Designing a minibinder against DNA polymerase III subunit chi

A tryptophan sits on a helix of DNA polymerase III subunit chi from Gammaproteobacteria, next to a long loop bearing a phenylalanine, a tyrosine and several prolines. This patch is the site for a 66-residue helical minibinder. All structures and binding outcomes here are computer predictions, not measurements.

Target sequence: MNAIFWILSDQQQAPAHAKAANVTAHIHYACVLAADLYRQNKKLLIGVENQDQAHIVDDWLWQFEADRFIPHNLPGEGPHYGSPVEINWEPSQQRRGCFVNMCQTLPDYVGKLKGVNEWHDFVPNDDVGKAAARERYKLLKQAGFNLTTNQIPDSIV

Starting binder sequence: SADEEDKAQLEELKAEASKVMREAQKAEASDKAELKRILKDINRKYLEAMDRLRRRREERRRRRRQ

Here is the predicted structure of the unmutated complex.
Amino acid sequence: MNAIFWILSDQQQAPAHAKAANVTAHIHYACVLAADLYRQNKKLLIGVENQDQAHIVDDWLWQFEADRFIPHNLPGEGPHYGSPVEINWEPSQQRRGCFVNMCQTLPDYVGKLKGVNEWHDFVPNDDVGKAAARERYKLLKQAGFNLTTNQIPDSIV
Amino acid sequence: SADEEDKAQLEELKAEASKVMREAQKAEASDKAELKRILKDINRKYLEAMDRLRRRREERRRRRRQ
């Protein structure tokens, strides 16, 4: 199993249209990443902490880039057969190979995720977020994940 | 074929979604809610076409196994 930690450098900020909408660089890049994974024909779960965070991500996915339509669902919205992109604060009912983690601490439902072989995570640029990301990195390493880190490109505009 | 028709519908729906997303980026706050509703409707139709393609593929695979 592979895990990638996407690093937001201290100098990086949300692009102008995300700032205008009060959307963080973290949320914006999560949407860009989800679109990239969808284009690779991967099924993914965007794991969030609660319903309010889910709605923030959902709203931004509808508008983050005009030419990047991403079919996706919140819990209770989707058809029985599911969608390629799900946003949820609970375990998915369906097997999904990609997990995109937006939670600060590892969610309690991680042990119930079916078929995850590709984990995407983030290192935000605030001290609290960095410390939480370091703890998640440690726990995933102890669980036997092959860990990589990548810098988020400066061109997140 | 039904597969070709559904694939064409997916491309049309994607193009339609792109137009609505561009409009939503420029829209006043009062208009964004209606544009989001339209996007959710396009999303539903898109997923329905994907499911029809998936079901026909699974049925063909099952028949080959028998």

In the starting model, the binder's first helix lies along target residues Q63 to F69. Its second helix runs from the target's D58, D59 and W62 to the loop around P79 and Y81. Each mutant carries one substitution in the binder and is compared with the incumbent, the best design so far.

1. Would the N43H mutant be preferred over the incumbent for engaging the target? No, the incumbent is predicted to bind far better. Binder N43, on the second helix, rests against the target's W62 and F69 and hydrogen-bonds to the backbone of H72. With histidine, the model cannot place the binder reliably, so the new contacts are unknown. A rigid ring may fit poorly here.

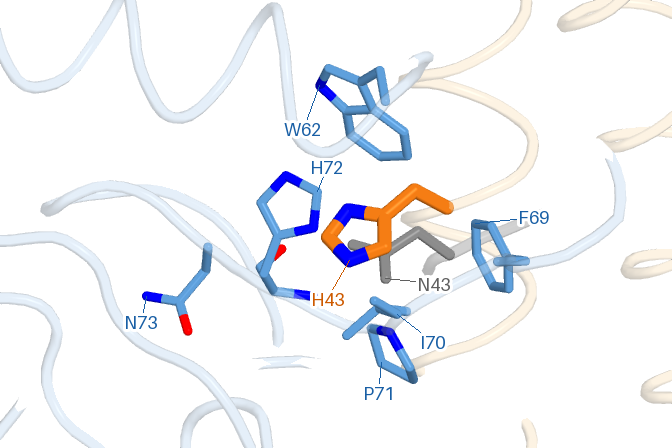
N43H near target W62, F69 and H72, with the old side chain gray, the new one orange and target residues blue. In every panel, a dashed line is a polar contact in that particular model; the text goes by what most predictions agree on, which may be fewer bonds.

2. Does L47H weaken or strengthen the association with the target? It greatly weakens the predicted association. Binder L47, a turn further along, lies against the target's P71, P79 and S83 and makes a backbone hydrogen bond to Y81. Histidine loses P71 and that bond, although binder R54 now reaches Y81. A flat, polar ring probably suits these prolines less well than leucine does.

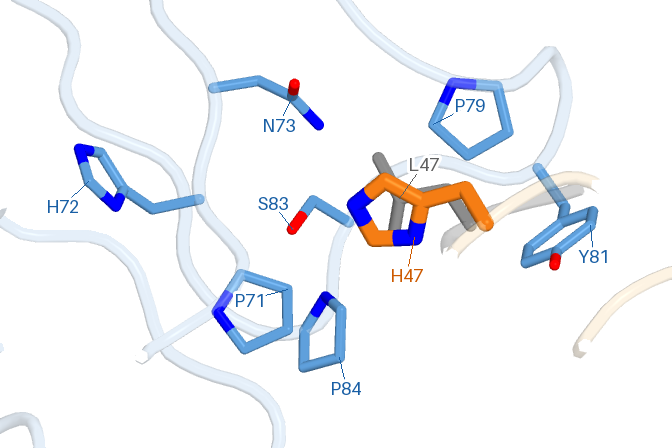
L47H with target P71, P79, Y81 and S83.

3. How does K36Y change binding? It leaves predicted binding about as is. On the second helix, binder K36 touches the target's W62 and forms salt bridges with D58 and D59. Tyrosine gives up the bridges but lies against W62 and Q63. Elsewhere, binder M50 gains target P84, while other contacts lapse, including the bridge from binder K40 to target E77. Added surface contact may offset the lost charge pairs.

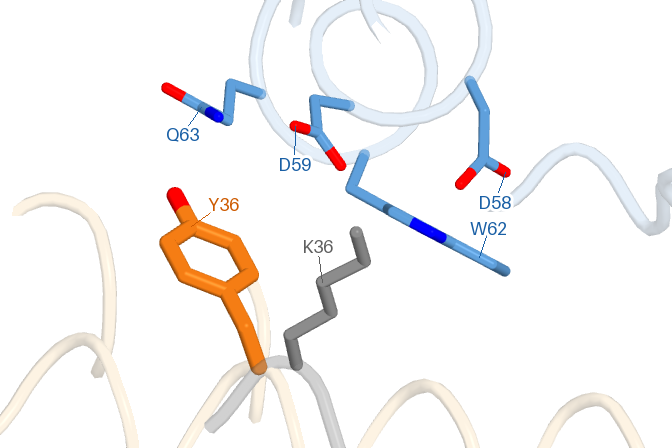
K36Y with target D58, D59, W62 and Q63.

4. Would the A17W mutant be favored over the incumbent? No, the incumbent is expected to bind better. Binder A17, on the first helix, sits against the target's F69. Tryptophan reaches W62 as well, but binder M21 shifts from target R68 and F69 to Q63, and binder R22 leaves A66. The bulky ring seems to unsettle its neighbors.

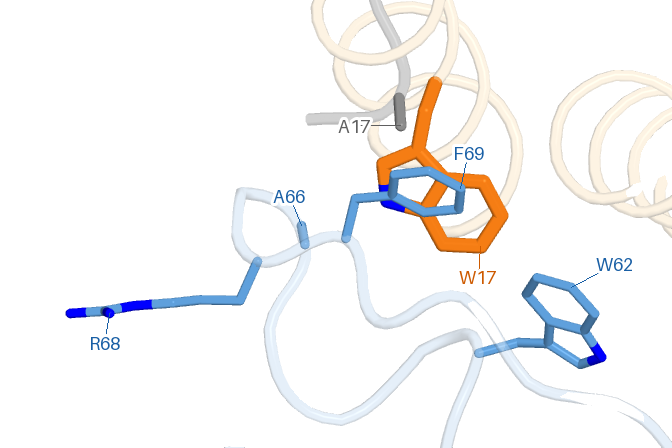
A17W with target W62, A66, R68 and F69.

5. Does N43Q loosen or tighten the association? It does neither, by prediction. Glutamine keeps asparagine's contacts with the target's W62 and F69 and the hydrogen bond to the H72 backbone, and it also touches P71. A longer neutral amide apparently does the same job, but the incumbent stays.

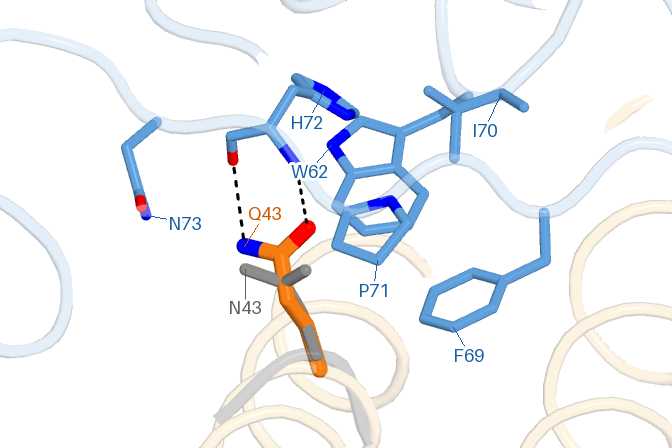
N43Q with target W62, F69, P71 and H72.

6. What does N43E do to binding? It erodes predicted binding. Glutamate touches the same target residues as glutamine, with a hydrogen bond to the H72 backbone, and binder S18 gains a bond to the backbone of target A66. The contacts alone do not explain the loss. A likely cause is the cost of burying a negative charge beside aromatic rings.

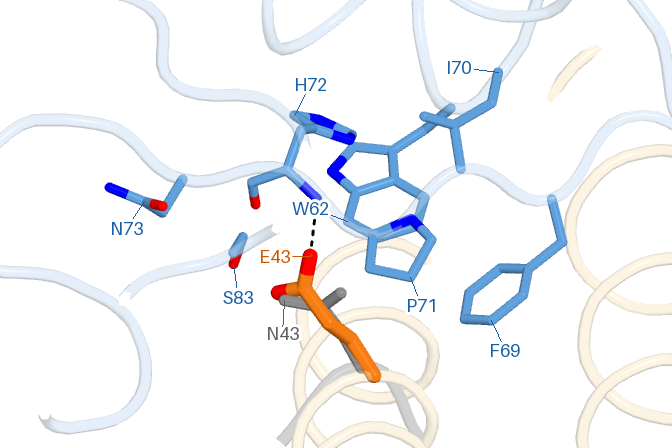
N43E with target W62, F69, P71 and H72.

7. Would the L39D mutant engage the target better than the incumbent? No, the incumbent has the better computed binding. Binder L39, on the second helix, leans on the target's W62. Aspartate still touches it, but a short, charged group is probably a poor partner for the indole ring. Amid gains and losses nearby, binder K40 leaves W62 and binder Q25 loses its hydrogen bond to the target's Q63 backbone.

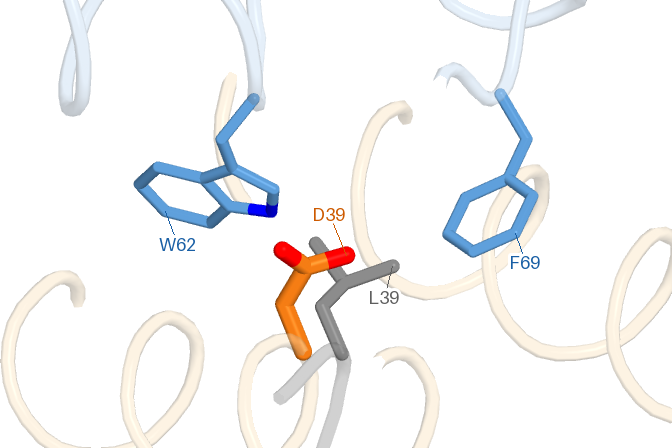
L39D with target W62 and F69.

8. Does D51E weaken or strengthen the association? It strengthens it in the model. Binder position 51, late in the second helix, touches the target's Y81 before and after, so no new partner explains the gain. Glutamate's extra methylene may lie more comfortably against the ring, and glutamate generally favors helices more than aspartate does. This mutant becomes the incumbent.

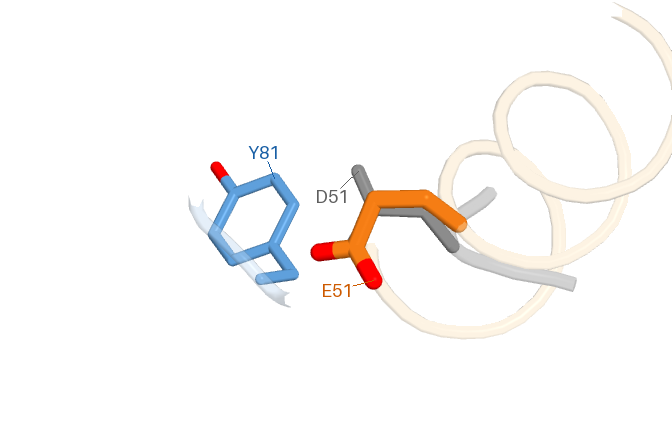
D51E with target Y81.

9. How does R22Q affect binding? Predicted binding stays much the same. Binder R22, on the first helix, touches the target's A66 and forms a salt bridge with D67. Glutamine keeps only the A66 contact. The bridge seems to add little, as is common for charge pairs exposed to water. The incumbent keeps its arginine.

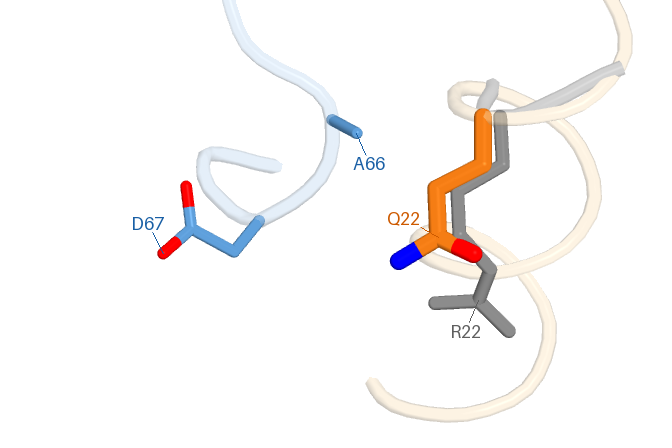
R22Q with target A66 and D67.

10. Would the Y46T mutant be preferred over the incumbent? No, neither is predicted to bind better. In the incumbent, Y46 on the second helix lies against the target's F69 and P71. The much smaller threonine touches both, while binder I42 gains F69 and binder M21 gains target Q63. Neighbors may make up for the missing ring.

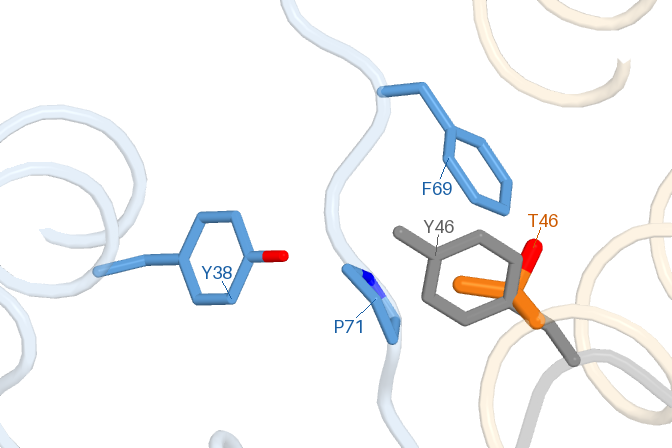
Y46T with target Y38, F69 and P71.

11. Does L47N weaken or strengthen the binder's hold? It weakens the modelled hold. Asparagine keeps leucine's contact with the target's P79 and adds a hydrogen bond to N73, but loses P71 and S83. As with histidine, a polar group seems a poor trade for a hydrocarbon side chain in this proline-rich loop.

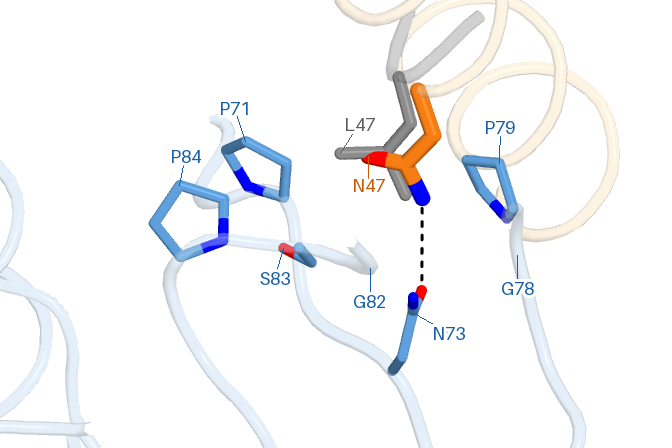
L47N with target P71, N73, P79 and S83.

12. How does L47Y change binding? It erodes predicted binding severely. Tyrosine touches the target's P79, G82 and S83 and hydrogen-bonds to the G82 backbone. Like histidine and asparagine, however, it loses P71, which binder N43 now touches. Leucine's shape appears to matter more than an added hydrogen bond, and rings fare especially badly.

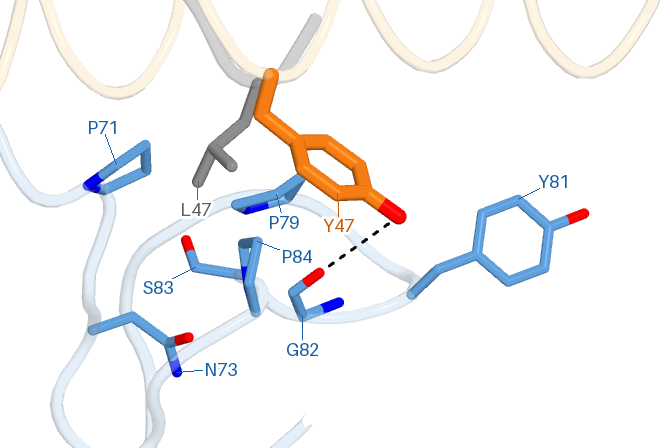
L47Y with target P71, P79, G82 and S83.

13. Would the S18I mutant be favored over the incumbent? Yes, it is predicted to bind better. Binder S18, on the first helix, only grazes the target's A66 and D67, whereas isoleucine settles against D67. Binder K14 gains target F69, though binder M21 and K36 leave W62 and binder R22 leaves A66. The larger side chain may close a gap at the edge of the interface. The new incumbent carries D51E and S18I.

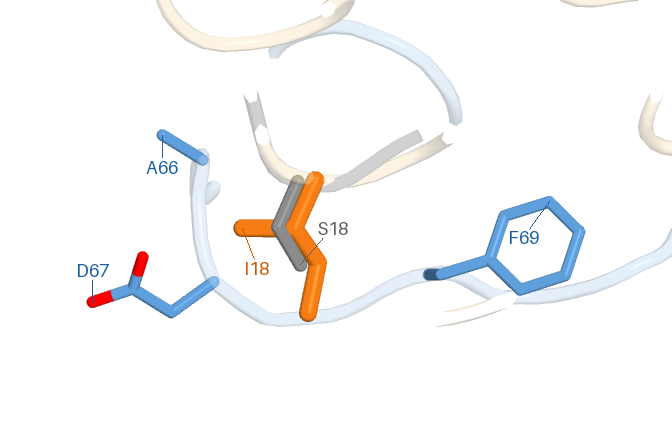
S18I with target A66, D67 and F69.

14. Does N43M loosen or tighten the association? It is expected to loosen it. In this incumbent, N43 touches the target's W62 and hydrogen-bonds to both N73 and the H72 backbone. Methionine lies against W62, F69 and P71 but makes neither bond. Binder M21 gains target W62 and binder R54 gains Y81, yet added nonpolar contact apparently cannot replace the amide.

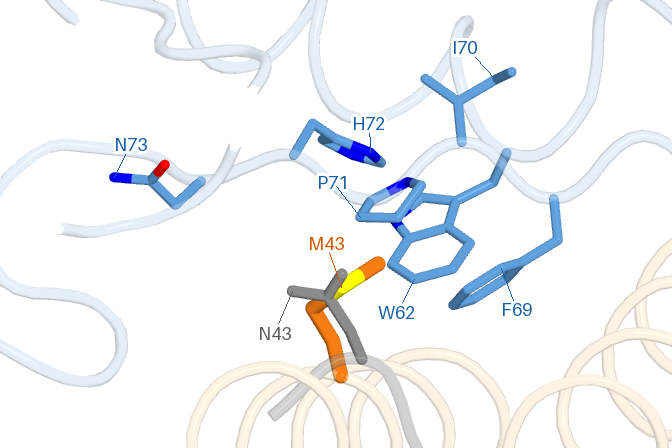
N43M with target W62, F69, P71, H72 and N73.

15. What does A24M do to binding? It boosts predicted binding. Binder A24, on the first helix, has no lasting contact with the target, while methionine reaches W62 and Q63. In addition, binder Q25 gains target A66, binder K32 hydrogen-bonds to Q63, and binder K36 returns to W62. The flexible, nonpolar chain probably fills unused space beside the tryptophan. A24M joins D51E and S18I in the incumbent.

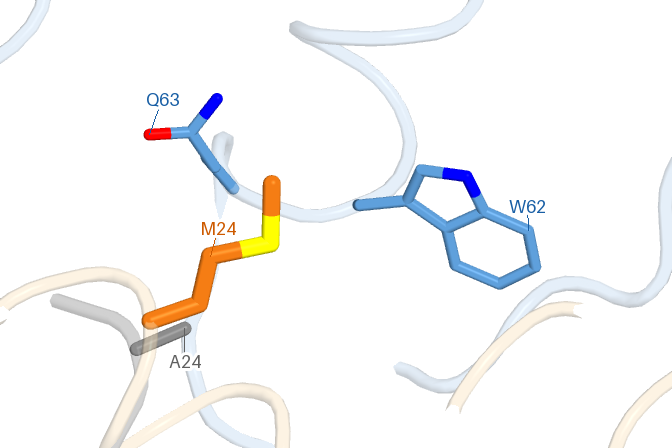
A24M with target W62 and Q63.

16. Would the R55L mutant engage the target better than the incumbent? No, their computed binding is about equal. Binder R55, far along the second helix, merely brushes the target's Y81, and leucine makes no persistent contact. Binder M21 gains target W62 without evident benefit. Position 55 seems too peripheral to matter much.

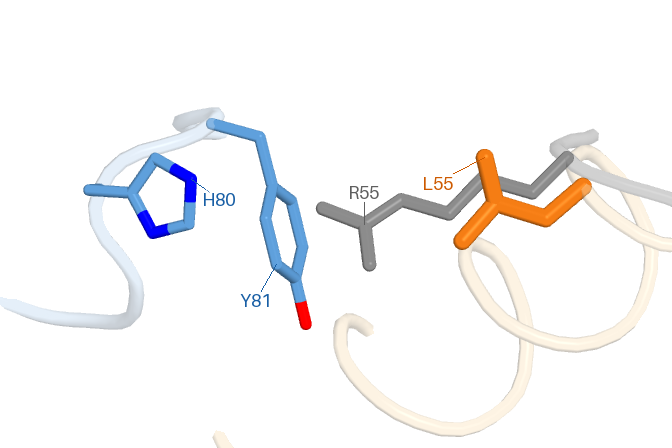
R55L with target H80 and Y81.

17. Does N43F weaken or strengthen the association? It sharply weakens the predicted association. Phenylalanine touches the target's W62 and the whole stretch from F69 to H72, and binder K40 gains W62, but the hydrogen bonds to H72 and N73 vanish. Together with the histidine result, this suggests that the position has little tolerance for a ring, however much surface it touches.

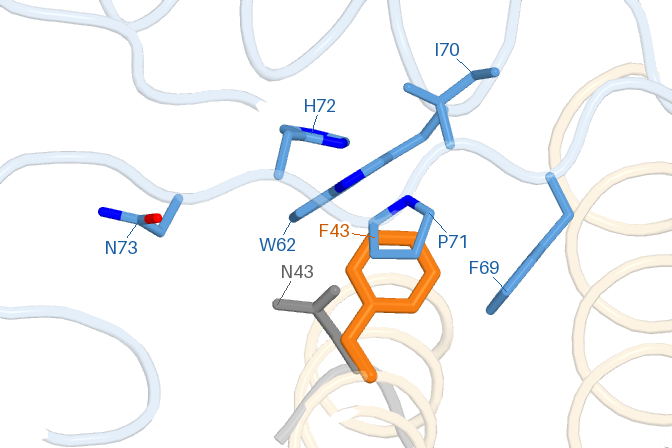
N43F with target W62 and F69 through N73.

18. How does A17M affect binding? It lowers predicted binding. Like tryptophan, methionine keeps the target's F69 and extends to W62. Meanwhile binder K14 loses F69, and binder M24 and K36 lose W62. Both larger residues seem to displace useful neighbors, so alanine stays.

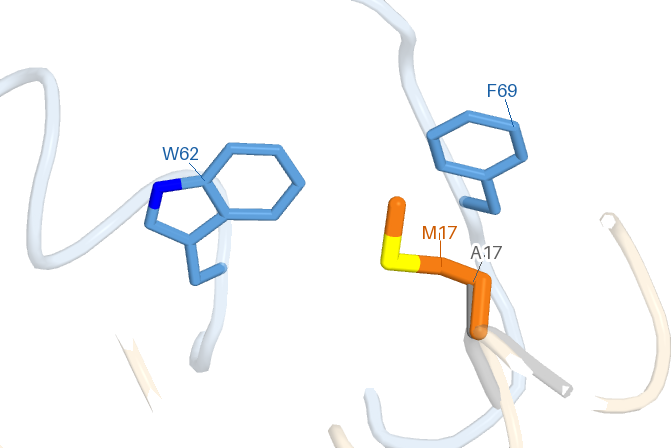
A17M with target W62 and F69.

The best design overall carries S18I, A24M and D51E. It is predicted to bind far better than the starting design, and its interface is modelled with confidence.

Final binder sequence: SADEEDKAQLEELKAEAIKVMREMQKAEASDKAELKRILKDINRKYLEAMERLRRRREERRRRRRQ

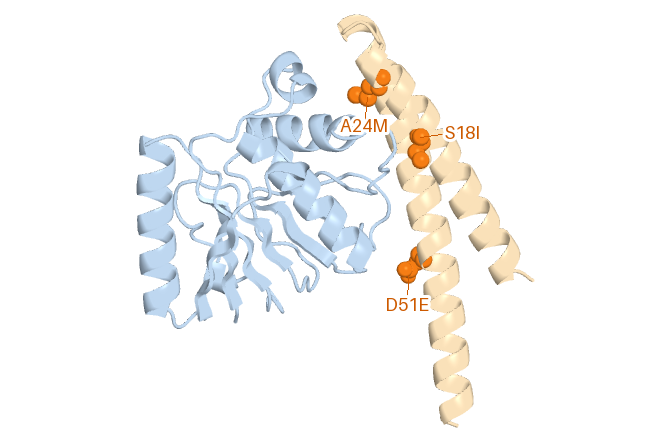
The final complex, with the target pale blue, the binder pale orange and the side chains that differ from the start as orange spheres.

For this target, the predictions favor a nonpolar surface around its W62 and F69, built from binder L39, M21, M24 and a small A17. At binder position 43 they favor a neutral amide, asparagine or glutamine, that can hydrogen-bond to the target's H72 backbone. Position 47 does best with leucine against the loop around target P79 and S83. At the edges, isoleucine at 18 suits target D67, and glutamate at 51 suits Y81.

Binder positions 22, 36, 46 and 55 each accept the one substitution tried, so the salt bridges from 22 and 36 look individually replaceable. The predictions argue against bulk at 17, acidic residues at 39 or 43, methionine at 43, asparagine at 47 and, above all, rings at 43 or 47. Reaching more of the target appears to help only when the side chain fits without costing a key hydrogen bond or crowding its neighbors.